# Design review: an antibody Fv against bacterial acyl carrier protein

The target, bacterial acyl carrier protein: MTPQDIREEILDILSDIAPDDDLSELQDDKSFREQMELDSMDFLDIVMELRKRHRIQIPEEDYPNLASMNSTVEYLEPRMKDIQKV

The starting Fv, with heavy (HC) and light (LC) chains each numbered sequentially: VH: EVQLVESGGGLVKPGGSLRLSCAASGFTFNVLLMHWVRQTPEKRLEWVATIALFFGDTYFPDSVKGRFTISRDNAKNSLYLQMNSLRAEDTAVYYCARQRLSDSDDPALIMDVWGQGTTVTVSS VL: DIVMTQTPLSLSVTPGQPASISCKSSQRVVDHSGDTSLNWYLQKPGQSPQLLIYYASNRFSGVPDRFSGSGSGTDFTLKISRVEAEDVGVYYCMQDLRRQLTFGGGTKVEIK

A model of the two together, with the target as the first chain:
């Protein structure tokens, strides 16, 4: 998956977790928490969905990389480059 | 060896306060969730507090909300429960427990390690 | 709050015979992915609780295969195919959906 494909995948996961939030104005360089009312359990749901959908194992020490769209895509790109967009 | 060891239990009068500690060893205190769960004299298990890793969010049942607070010190690998305005019904063995994601491709939150417990008795 | 109801309150089992424990929840305990947030614990005499089963049917590492869990939605069962002496203790179901944890009242298993 390309960086843009990964971005779209993360938006899809976020729309499932926070269906009432407007994601069209999401700024990729700002933290999700600055822009959305997400708690720690919501972030856990992101980690769980990535493993369920794509078998991506994210070690607990790497969770801080999921703070923004930019950092999440940067973290996932080398781990998802051989995964086909669904 | 992964271990959790509670301390700070004792006898306290109604309306008093007590601070429990939970020391972790064998893992770094970057686990997803830490809990306090108490066991009453009737052997019922009751959840009393949770603190989460990402943002330090805390969660409590209504029975203790406003009276108990939970905190952690990652540098000391330690979890704390501050209990105020104690009541007779707070008498229990207090356990700390960790919760993490299982290793499977279909992950679950598993509460896999519990401490040995520390006894709190609230009595006149 | 989700109330967890266990039956029976106690079992007295002849060694080598099966045992079955029921747990019912007041609401469905299914998360956003369709997974069941239902767990089983054993507390042996003088010990803290230990995890047996998670997600209704998955055995935790090191749990003997004589333990099995089943059920979905609101009705769950723990089965022990052949009860052994080390299986004595109190069994609890627990749900951990939606930032809450609630436990069943427990089922005491004894050898007769």
């Amino acid at each position: 998956m390309t960086p843009q494909d990964i971005r779209e995948e993360i938006l899809d996961i976020l729309s499932d977790i926070a269906p009432d939030d407007d994601l069209s104005e999401l700024q990729d360089d700002k933290s999700f928490r600055e822009q959305m009312e997400l708690d720690s359990m919501d972030f856990l749901d992101i980690v769980m969905e990535l493993r369920k959908r794509h078998r991506i194992q994210i070690p607990e020490e790497d969770y801080p990389n999921l703070a923004s769209m930019n950092s999440t895509v940067e973290y996932l790109e080398p781990r998802m480059k051989d995964i086909q967009k669904v | 060896e992964v271990q959790l060891v509670e301390s700070g239990g004792g006898l306290v009068k109604p309306g008093g306060s007590l601070r429990l500690s939970c020391a972790a060893s064998g893992f770094t205190f970057n686990v997803l969730l830490m809990h306090w769960v108490r066991q009453t004299p009737e052997k019922r298990l009751e959840w009393v507090a949770t603190i989460a890793l990402f943002f330090g969010d805390t969660y409590f049942p209504d029975s203790v909300k406003g009276r108990f607070t939970i905190s952690r010190d990652n540098a000391k690998n330690s979890l704390y429960l501050q209990m105020n305005s104690l009541r007779a019904e707070d008498t229990a063995v207090y356990y700390c427990a960790r919760q993490r994601l299982s290793d499977s491709d279909d992950p679950a939150l598993i509460m896999d390690v519990w401490g040995q417990g520390t006894t709190v008795t609230v009595s006149s | 709050d989700i109330v967890m109801t266990q039956t029976p309150l106690s079992l007295s089992v002849t060694p080598g015979q099966p045992a079955s424990i029921s747990c019912k929840s007041s609401q469905r305990v299914v998360d956003h992915s369709g997974d069941t947030s239902l767990n089983w614990y054993l507390q042996k005499p003088g010990q803290s609780p230990q995890l047996l089963i998670y997600y209704a049917s998955n055995r935790f590492s090191g749990v003997p295969d004589r333990f099995s869990g089943s059920g979905s939605g609101t009705d769950f069962t723990l089965k022990i195919s052949r009860v052994e002496a080390e299986d004595v203790g109190v069994y609890y179901c627990m749900q951990d959906l939606r930032r809450q944890l609630t436990f069943g009242g427990g089922t005491k298993v004894e050898i007769k």

All structures and binding outcomes here were predicted by a computer model, and none was measured.

## The target's D39 to F43 stretch

Variant 1 combined HC R to H at position 100, HC S to M at position 104 and LC R to G at position 99. Predicted affinity was essentially unchanged, and the starting design remained the parent sequence. In CDR-L3, LC R99 had formed salt bridges with target D39 and D42 and rested against M41, whereas glycine only grazed M41. Neighbouring LC R98 picked up a bridge to target D39, which may have compensated. HC M104 gave up a backbone hydrogen bond to target R51.

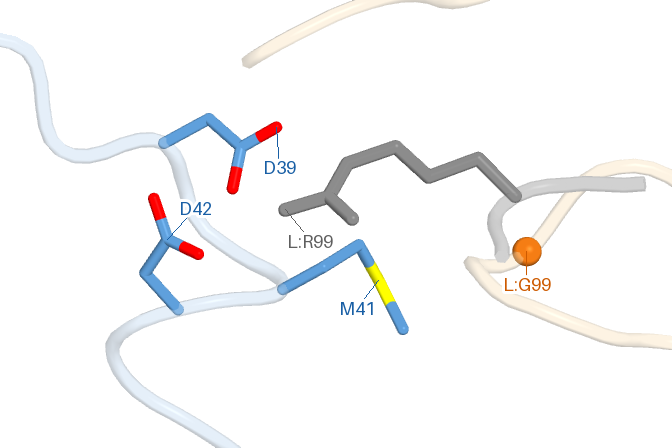
LC R to G at position 99 beside target D39, M41 and D42, with the old side chain gray, the new one orange and the target's residues blue. These views use one predicted model apiece and draw its polar contacts as dashes; a bond that most other predictions lack is treated as absent in the text.

Variant 2 made three HC replacements: N to K at position 30, F to L at position 54 and D to Q at position 105. The set was predicted to be tolerated, without benefit. In CDR-H2, the smaller HC L54 kept target F43 and added S40 but no longer reached Y63. HC Q105 still lay against target R55 without the salt bridge, suggesting that this charge pair was dispensable.

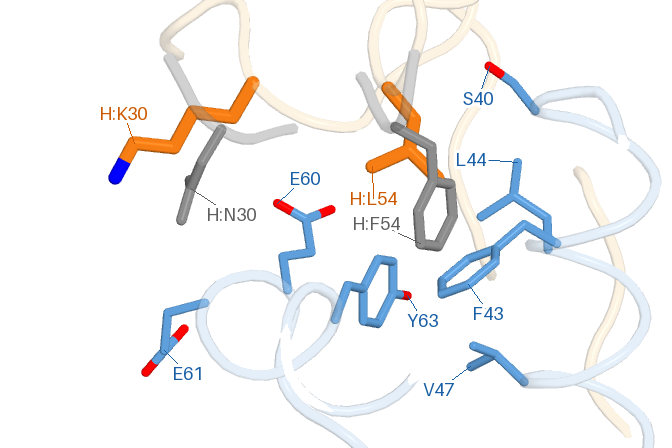
HC F to L at position 54 and N to K at position 30, with target residues including F43, E60 and Y63.

Variant 3 carried HC D to S at position 57, HC S to R at position 104 and LC R to N at position 99. Predicted affinity decreased sharply. HC D57 had bridged to target R33, contacted D39 and hydrogen-bonded to both the backbone and side chain of S40. Serine kept only a bond to S40, while nearby HC F55 and HC Y59 lost their hydrogen bonds to target S40 and D39, respectively. The LC R99 bridges also vanished, but that had been tolerated before, and HC R104 kept its backbone bond. The disrupted CDR-H2 network was therefore the likeliest cause.

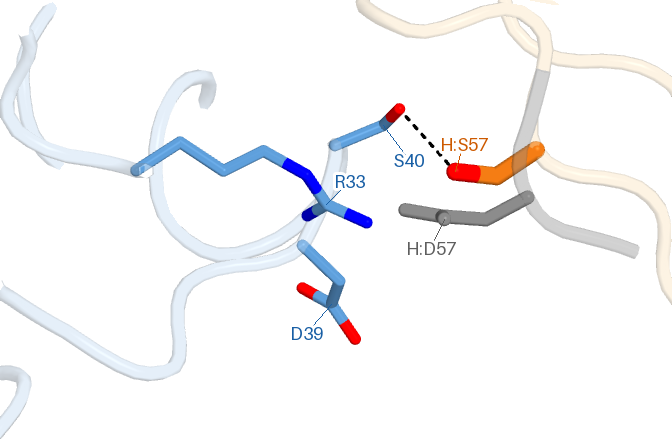
HC D to S at position 57, with target R33, D39 and S40.

## CDR-L1, CDR-H3 and the target's D45 to K52 face

Variant 4 paired HC N to S at position 30 with LC H to F at position 32. It was predicted to boost binding and became the parent sequence. LC H32 had contacted target D45 and hydrogen-bonded to E49. Phenylalanine surrendered that bond but covered a wider patch, made up of target D16, I17, D45 and E49. The larger ring probably profited from burying I17 and the carbon portions of the acidic side chains. HC position 30 remained peripheral, although the two replacements were not separated.

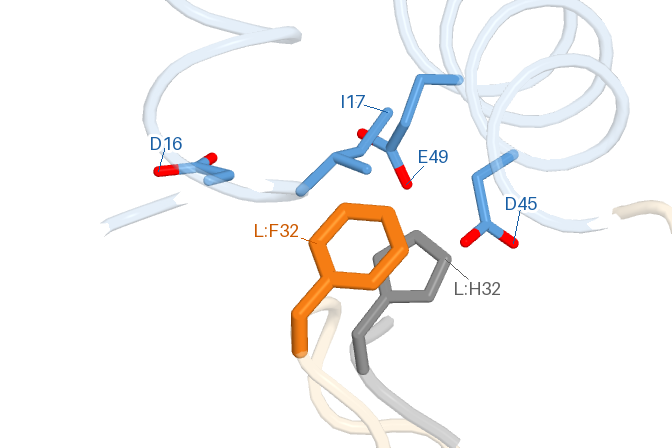
LC H to F at position 32, with target D16, I17, D45 and E49.

Variant 5 altered CDR-H3 with HC D to Q at position 103, D to Y at position 106 and P to M at position 107. It came out behind the new parent sequence in the prediction. HC P107 had nestled against target M48, R51 and K52, of which methionine retained only R51, and HC D105 lost its hold on target R55. The other two positions had made little contact, so a plausible reading was that proline's rigid ring helped seat the loop on the helix.

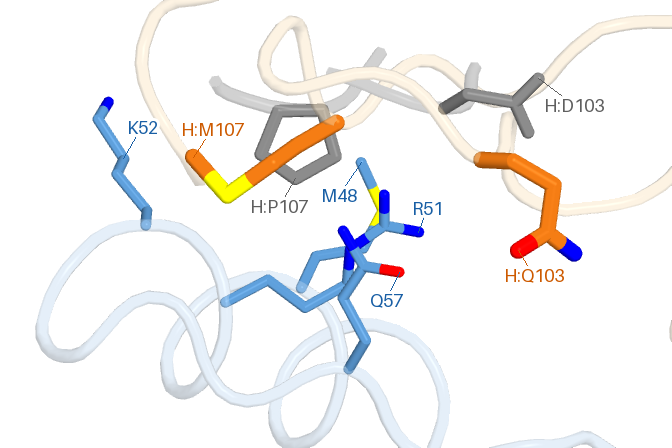
HC P to M at position 107 and D to Q at position 103, with target M48, R51, K52 and Q57.

In variant 6, HC F to I at position 54 accompanied HC P to E at position 107. The pair was predicted to diminish binding. HC I54 kept target F43, L44 and Y63 but lost S40. HC E107 stayed against target R51 and K52 without forming a salt bridge to either, and it left the nonpolar M48. The bridge from HC D105 to target R55 also disappeared. This again fitted a structural role for proline, though the isoleucine may have contributed.

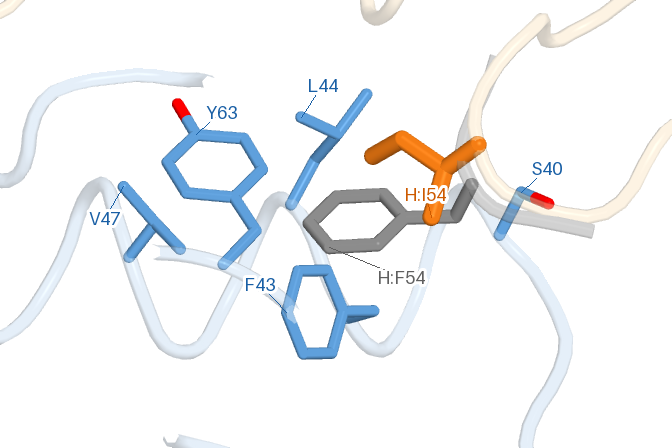
HC F to I at position 54, with target S40, F43, L44, V47 and Y63.

## Around target S40 and along the light-chain flank

Variant 7 introduced HC D to N at position 57, LC D to G at position 35 and LC Y to W at position 55. Its predicted affinity was lower. HC N57 preserved the hydrogen bonds to target S40 and removed a negative charge close to target D39, which looked harmless locally. However, LC G35 could not replace the salt bridge to target K52, and LC W55 lost a faint contact with target M48. The missing bridge was the most visible loss, but a cost from the other replacements could not be excluded.

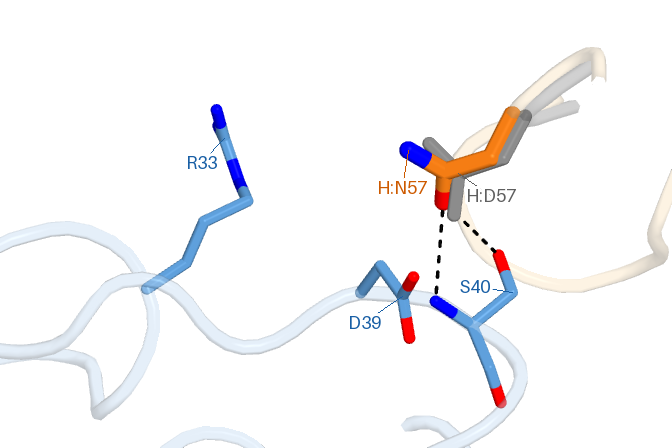
HC D to N at position 57, with target R33, D39 and S40.

Variant 8, with HC L to W at position 33 and HC D to I at position 103, was predicted to be damaging. In CDR-H1, tryptophan kept leucine's contacts with target M41 and L44 and extended to S40. HC I103 remained marginal, but adjacent HC S104 lost its backbone bond to target R51. The bulky indole may have fitted poorly near target S40, or CDR-H3 may have shifted; the contacts did not settle which.

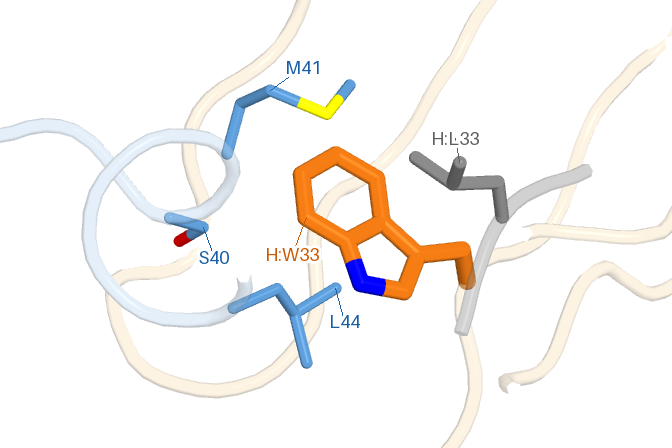
HC L to W at position 33, with target S40, M41 and L44.

Variant 9 combined LC F to G at position 32 with LC R to K at position 99, and it fell far behind in the prediction. Glycine abandoned the whole patch of target D16, I17, D45 and E49. LC K99 lost the bridge to target D42 but kept the one to D39, along with the M41 contact. Since even glycine had been tolerated at LC position 99, removal of the aromatic ring probably accounted for most of the drop.

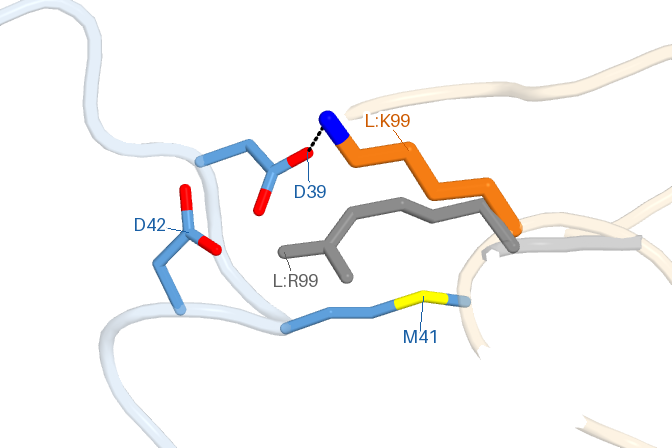
LC R to K at position 99, with target D39, M41 and D42.

## The target's E60 rim and F43 to M48 surface

Variant 10 brought HC S to Y at position 30 and HC A to W at position 108. Predicted affinity held level, and neither was kept. Despite their size, the new rings only brushed target E60 and M48, respectively, as the small residues had. Polar contacts appeared elsewhere, including a bridge from HC D57 to target R33, with no net benefit.

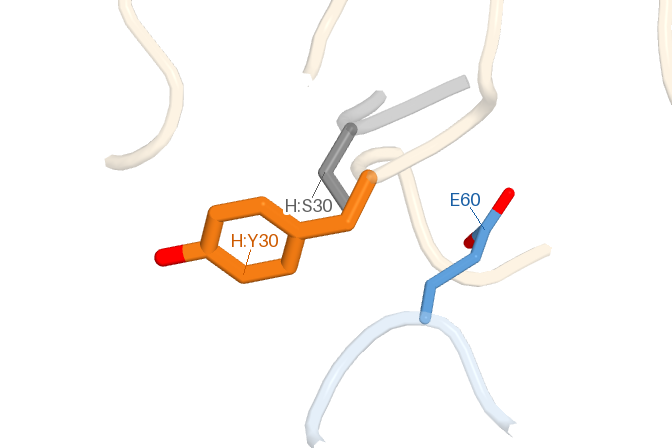
HC S to Y at position 30, with target E60.

Variant 11 made three HC replacements: L to I at position 33, F to P at position 54 and L to I at position 101. Predicted affinity increased, and all three passed into the parent sequence. The isoleucines kept the leucines' partners, target M41 and L44 for HC I33 and target M48 for HC I101. HC P54 released target L44 and Y63 while holding S40 and F43. Around it, HC A52 gained a backbone hydrogen bond to target S40, and HC F55 reached target L38. Proline restricts the backbone, so it may have held CDR-H2 in a better-fitting shape.

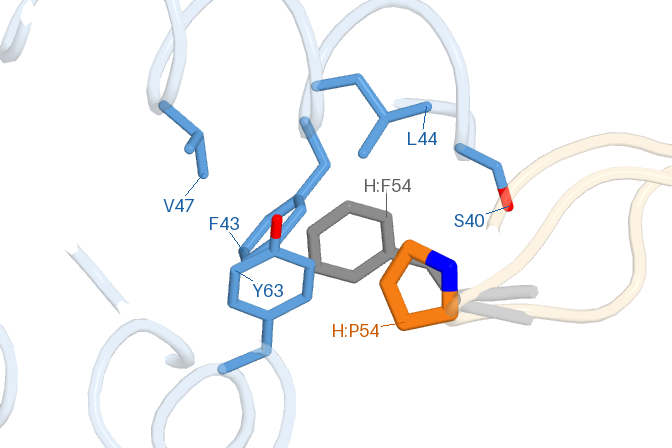
HC F to P at position 54, with target S40, F43, L44, V47 and Y63.

Variant 12 joined a reversal, HC I to L at position 101, to HC S to G at position 104. It drew level with the parent sequence in the prediction and was not adopted. Either isomer lay against target M48, and HC G104 kept the bond to target R51, which ran through the binder's backbone. HC I101 thus seemed unlikely to explain the preceding gain.

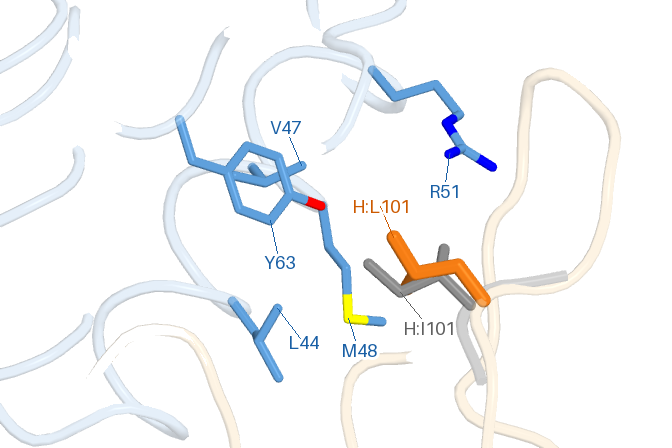
HC I to L at position 101, with target L44, V47, M48, R51 and Y63.

Variant 13 comprised HC V to A at position 31, HC S to G at position 104 and LC L to Y at position 101. These were predicted to be tolerated, with no advantage. HC A31 sat more closely against target E60, HC G104 again preserved the backbone bond, and LC Y101 made a new, glancing contact with target M41. Such small additions at the rim apparently counted for little.

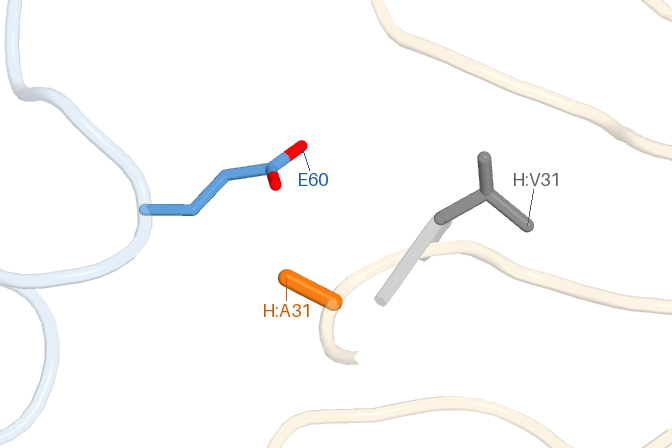
HC V to A at position 31, with target E60.

Variant 14 restored two starting residues through HC S to N at position 30 and HC P to F at position 54. It was predicted to diminish binding. Phenylalanine regained target Y63, but the HC A52 bond to target S40 and the HC F55 contact with target L38 both disappeared, as did a bond from LC S33 to target E49. Neither residue at HC position 30 engaged the target steadily. This strengthened the inference that proline helped by positioning its neighbours.

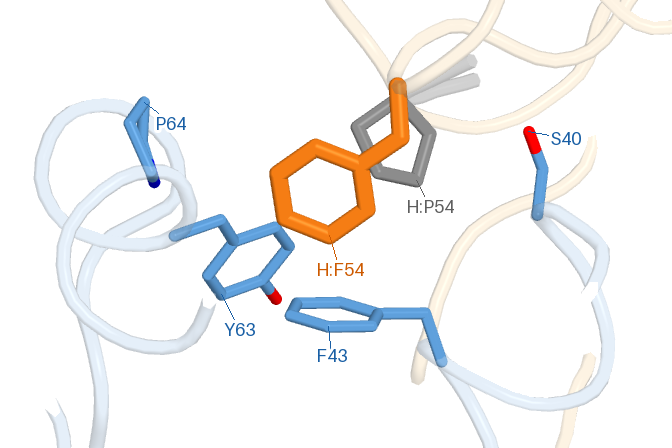
HC P to F at position 54, with target S40, F43, Y63 and P64.

## Charged edges at target R51, K52 and D42

Variant 15 paired HC D to N at position 103 with LC D to E at position 35. Predicted affinity scarcely moved. HC N103 skimmed target R51 and Q57 as aspartate had. LC E35 maintained the salt bridge to target K52, suggesting that either acid could reach it. The bond from LC S33 to target E49 was lost without evident cost.

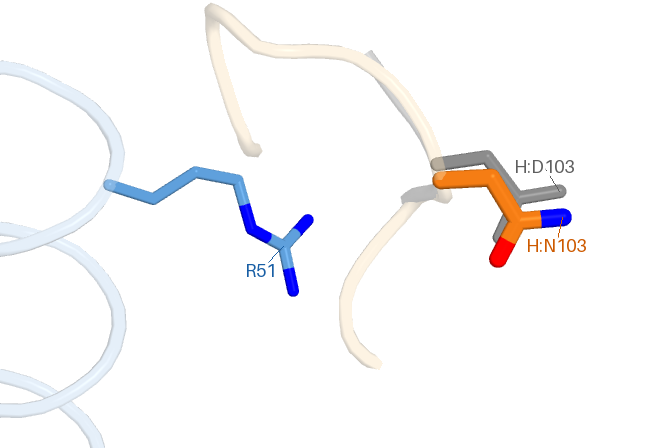
HC D to N at position 103, with target R51.

Variant 16, with HC L to I at position 32 and HC S to N at position 102, was predicted to be neutral. HC I32 traded a faint contact with target E60 for packing against L44, while HC N102 retained the backbone hydrogen bond to target R51. As at HC position 104, that bond did not appear to require serine.

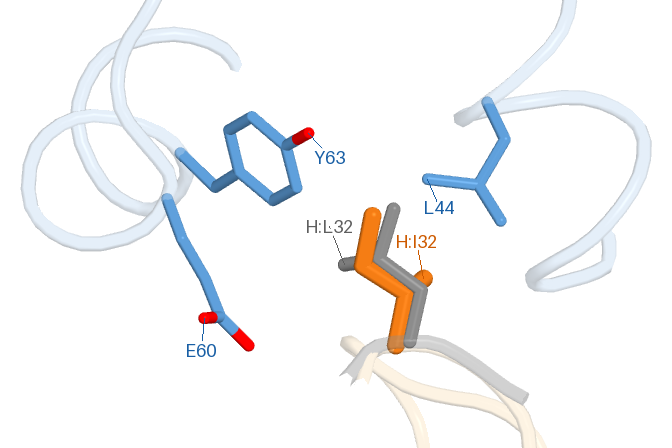
HC L to I at position 32, with target L44, E60 and Y63.

Variant 17 carried HC G to Y at position 56 and LC R to V at position 99. It came out neither ahead nor behind in the prediction, so the parent sequence stood. HC Y56 remained on the fringe of target S40. LC V99 kept the contact with target M41 but lost the bridges to D39 and D42, and no substitute bridge appeared. Those charge pairs probably contributed little, as often happens when salt bridges compete with water.

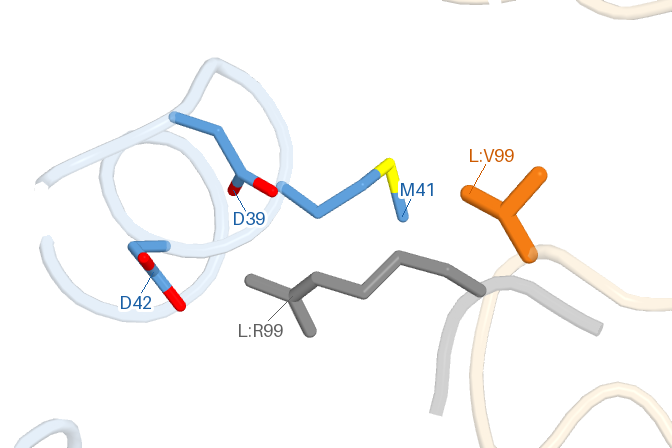
LC R to V at position 99, with target D39, M41 and D42.

## The whole interface

The best design overall was variant 11: VH: EVQLVESGGGLVKPGGSLRLSCAASGFTFSVLIMHWVRQTPEKRLEWVATIALPFGDTYFPDSVKGRFTISRDNAKNSLYLQMNSLRAEDTAVYYCARQRISDSDDPALIMDVWGQGTTVTVSS VL: DIVMTQTPLSLSVTPGQPASISCKSSQRVVDFSGDTSLNWYLQKPGQSPQLLIYYASNRFSGVPDRFSGSGSGTDFTLKISRVEAEDVGVYYCMQDLRRQLTFGGGTKVEIK

It differed from the start at HC S30, HC I33, HC P54, HC I101 and LC F32. Its predicted affinity was much higher than that of the starting design, and its interface was modelled with confidence.

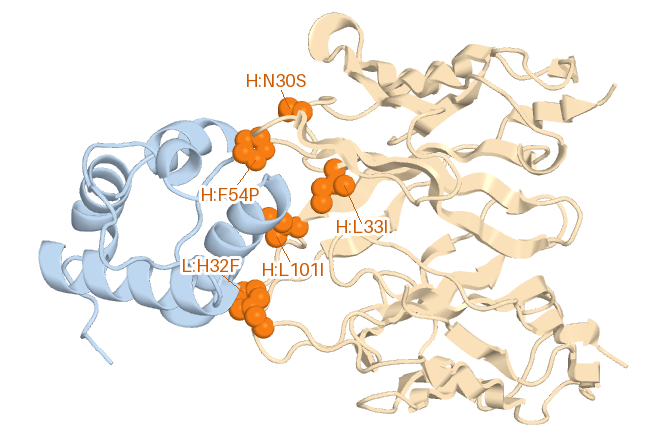
The final complex, with the target pale blue, the binder pale orange and the side chains that differ from the start as orange spheres.

The predictions favored a CDR-H2 loop fitted closely around target L38 to F43, with proline at HC position 54 and aspartate at HC position 57 bonding to target S40. HC F55 and HC Y59 shared that site but were never varied. On the light chain, they favored phenylalanine at position 32 over target D16, I17, D45 and E49, and probably an acid at position 35 facing target K52. Along target M41, L44 and M48, they favored leucine or isoleucine at HC positions 33 and 101 and proline at HC position 107.

There was room for variation at LC position 99, at HC position 30, and at HC positions 102 and 104, whose backbones bonded to target R51. Because replacements always came in groups, each preference remained an inference. With that caveat, the predictions argued against stripping the ring from LC position 32 or the charge from LC position 35, replacing HC D57 or HC P107, and placing tryptophan at HC position 33.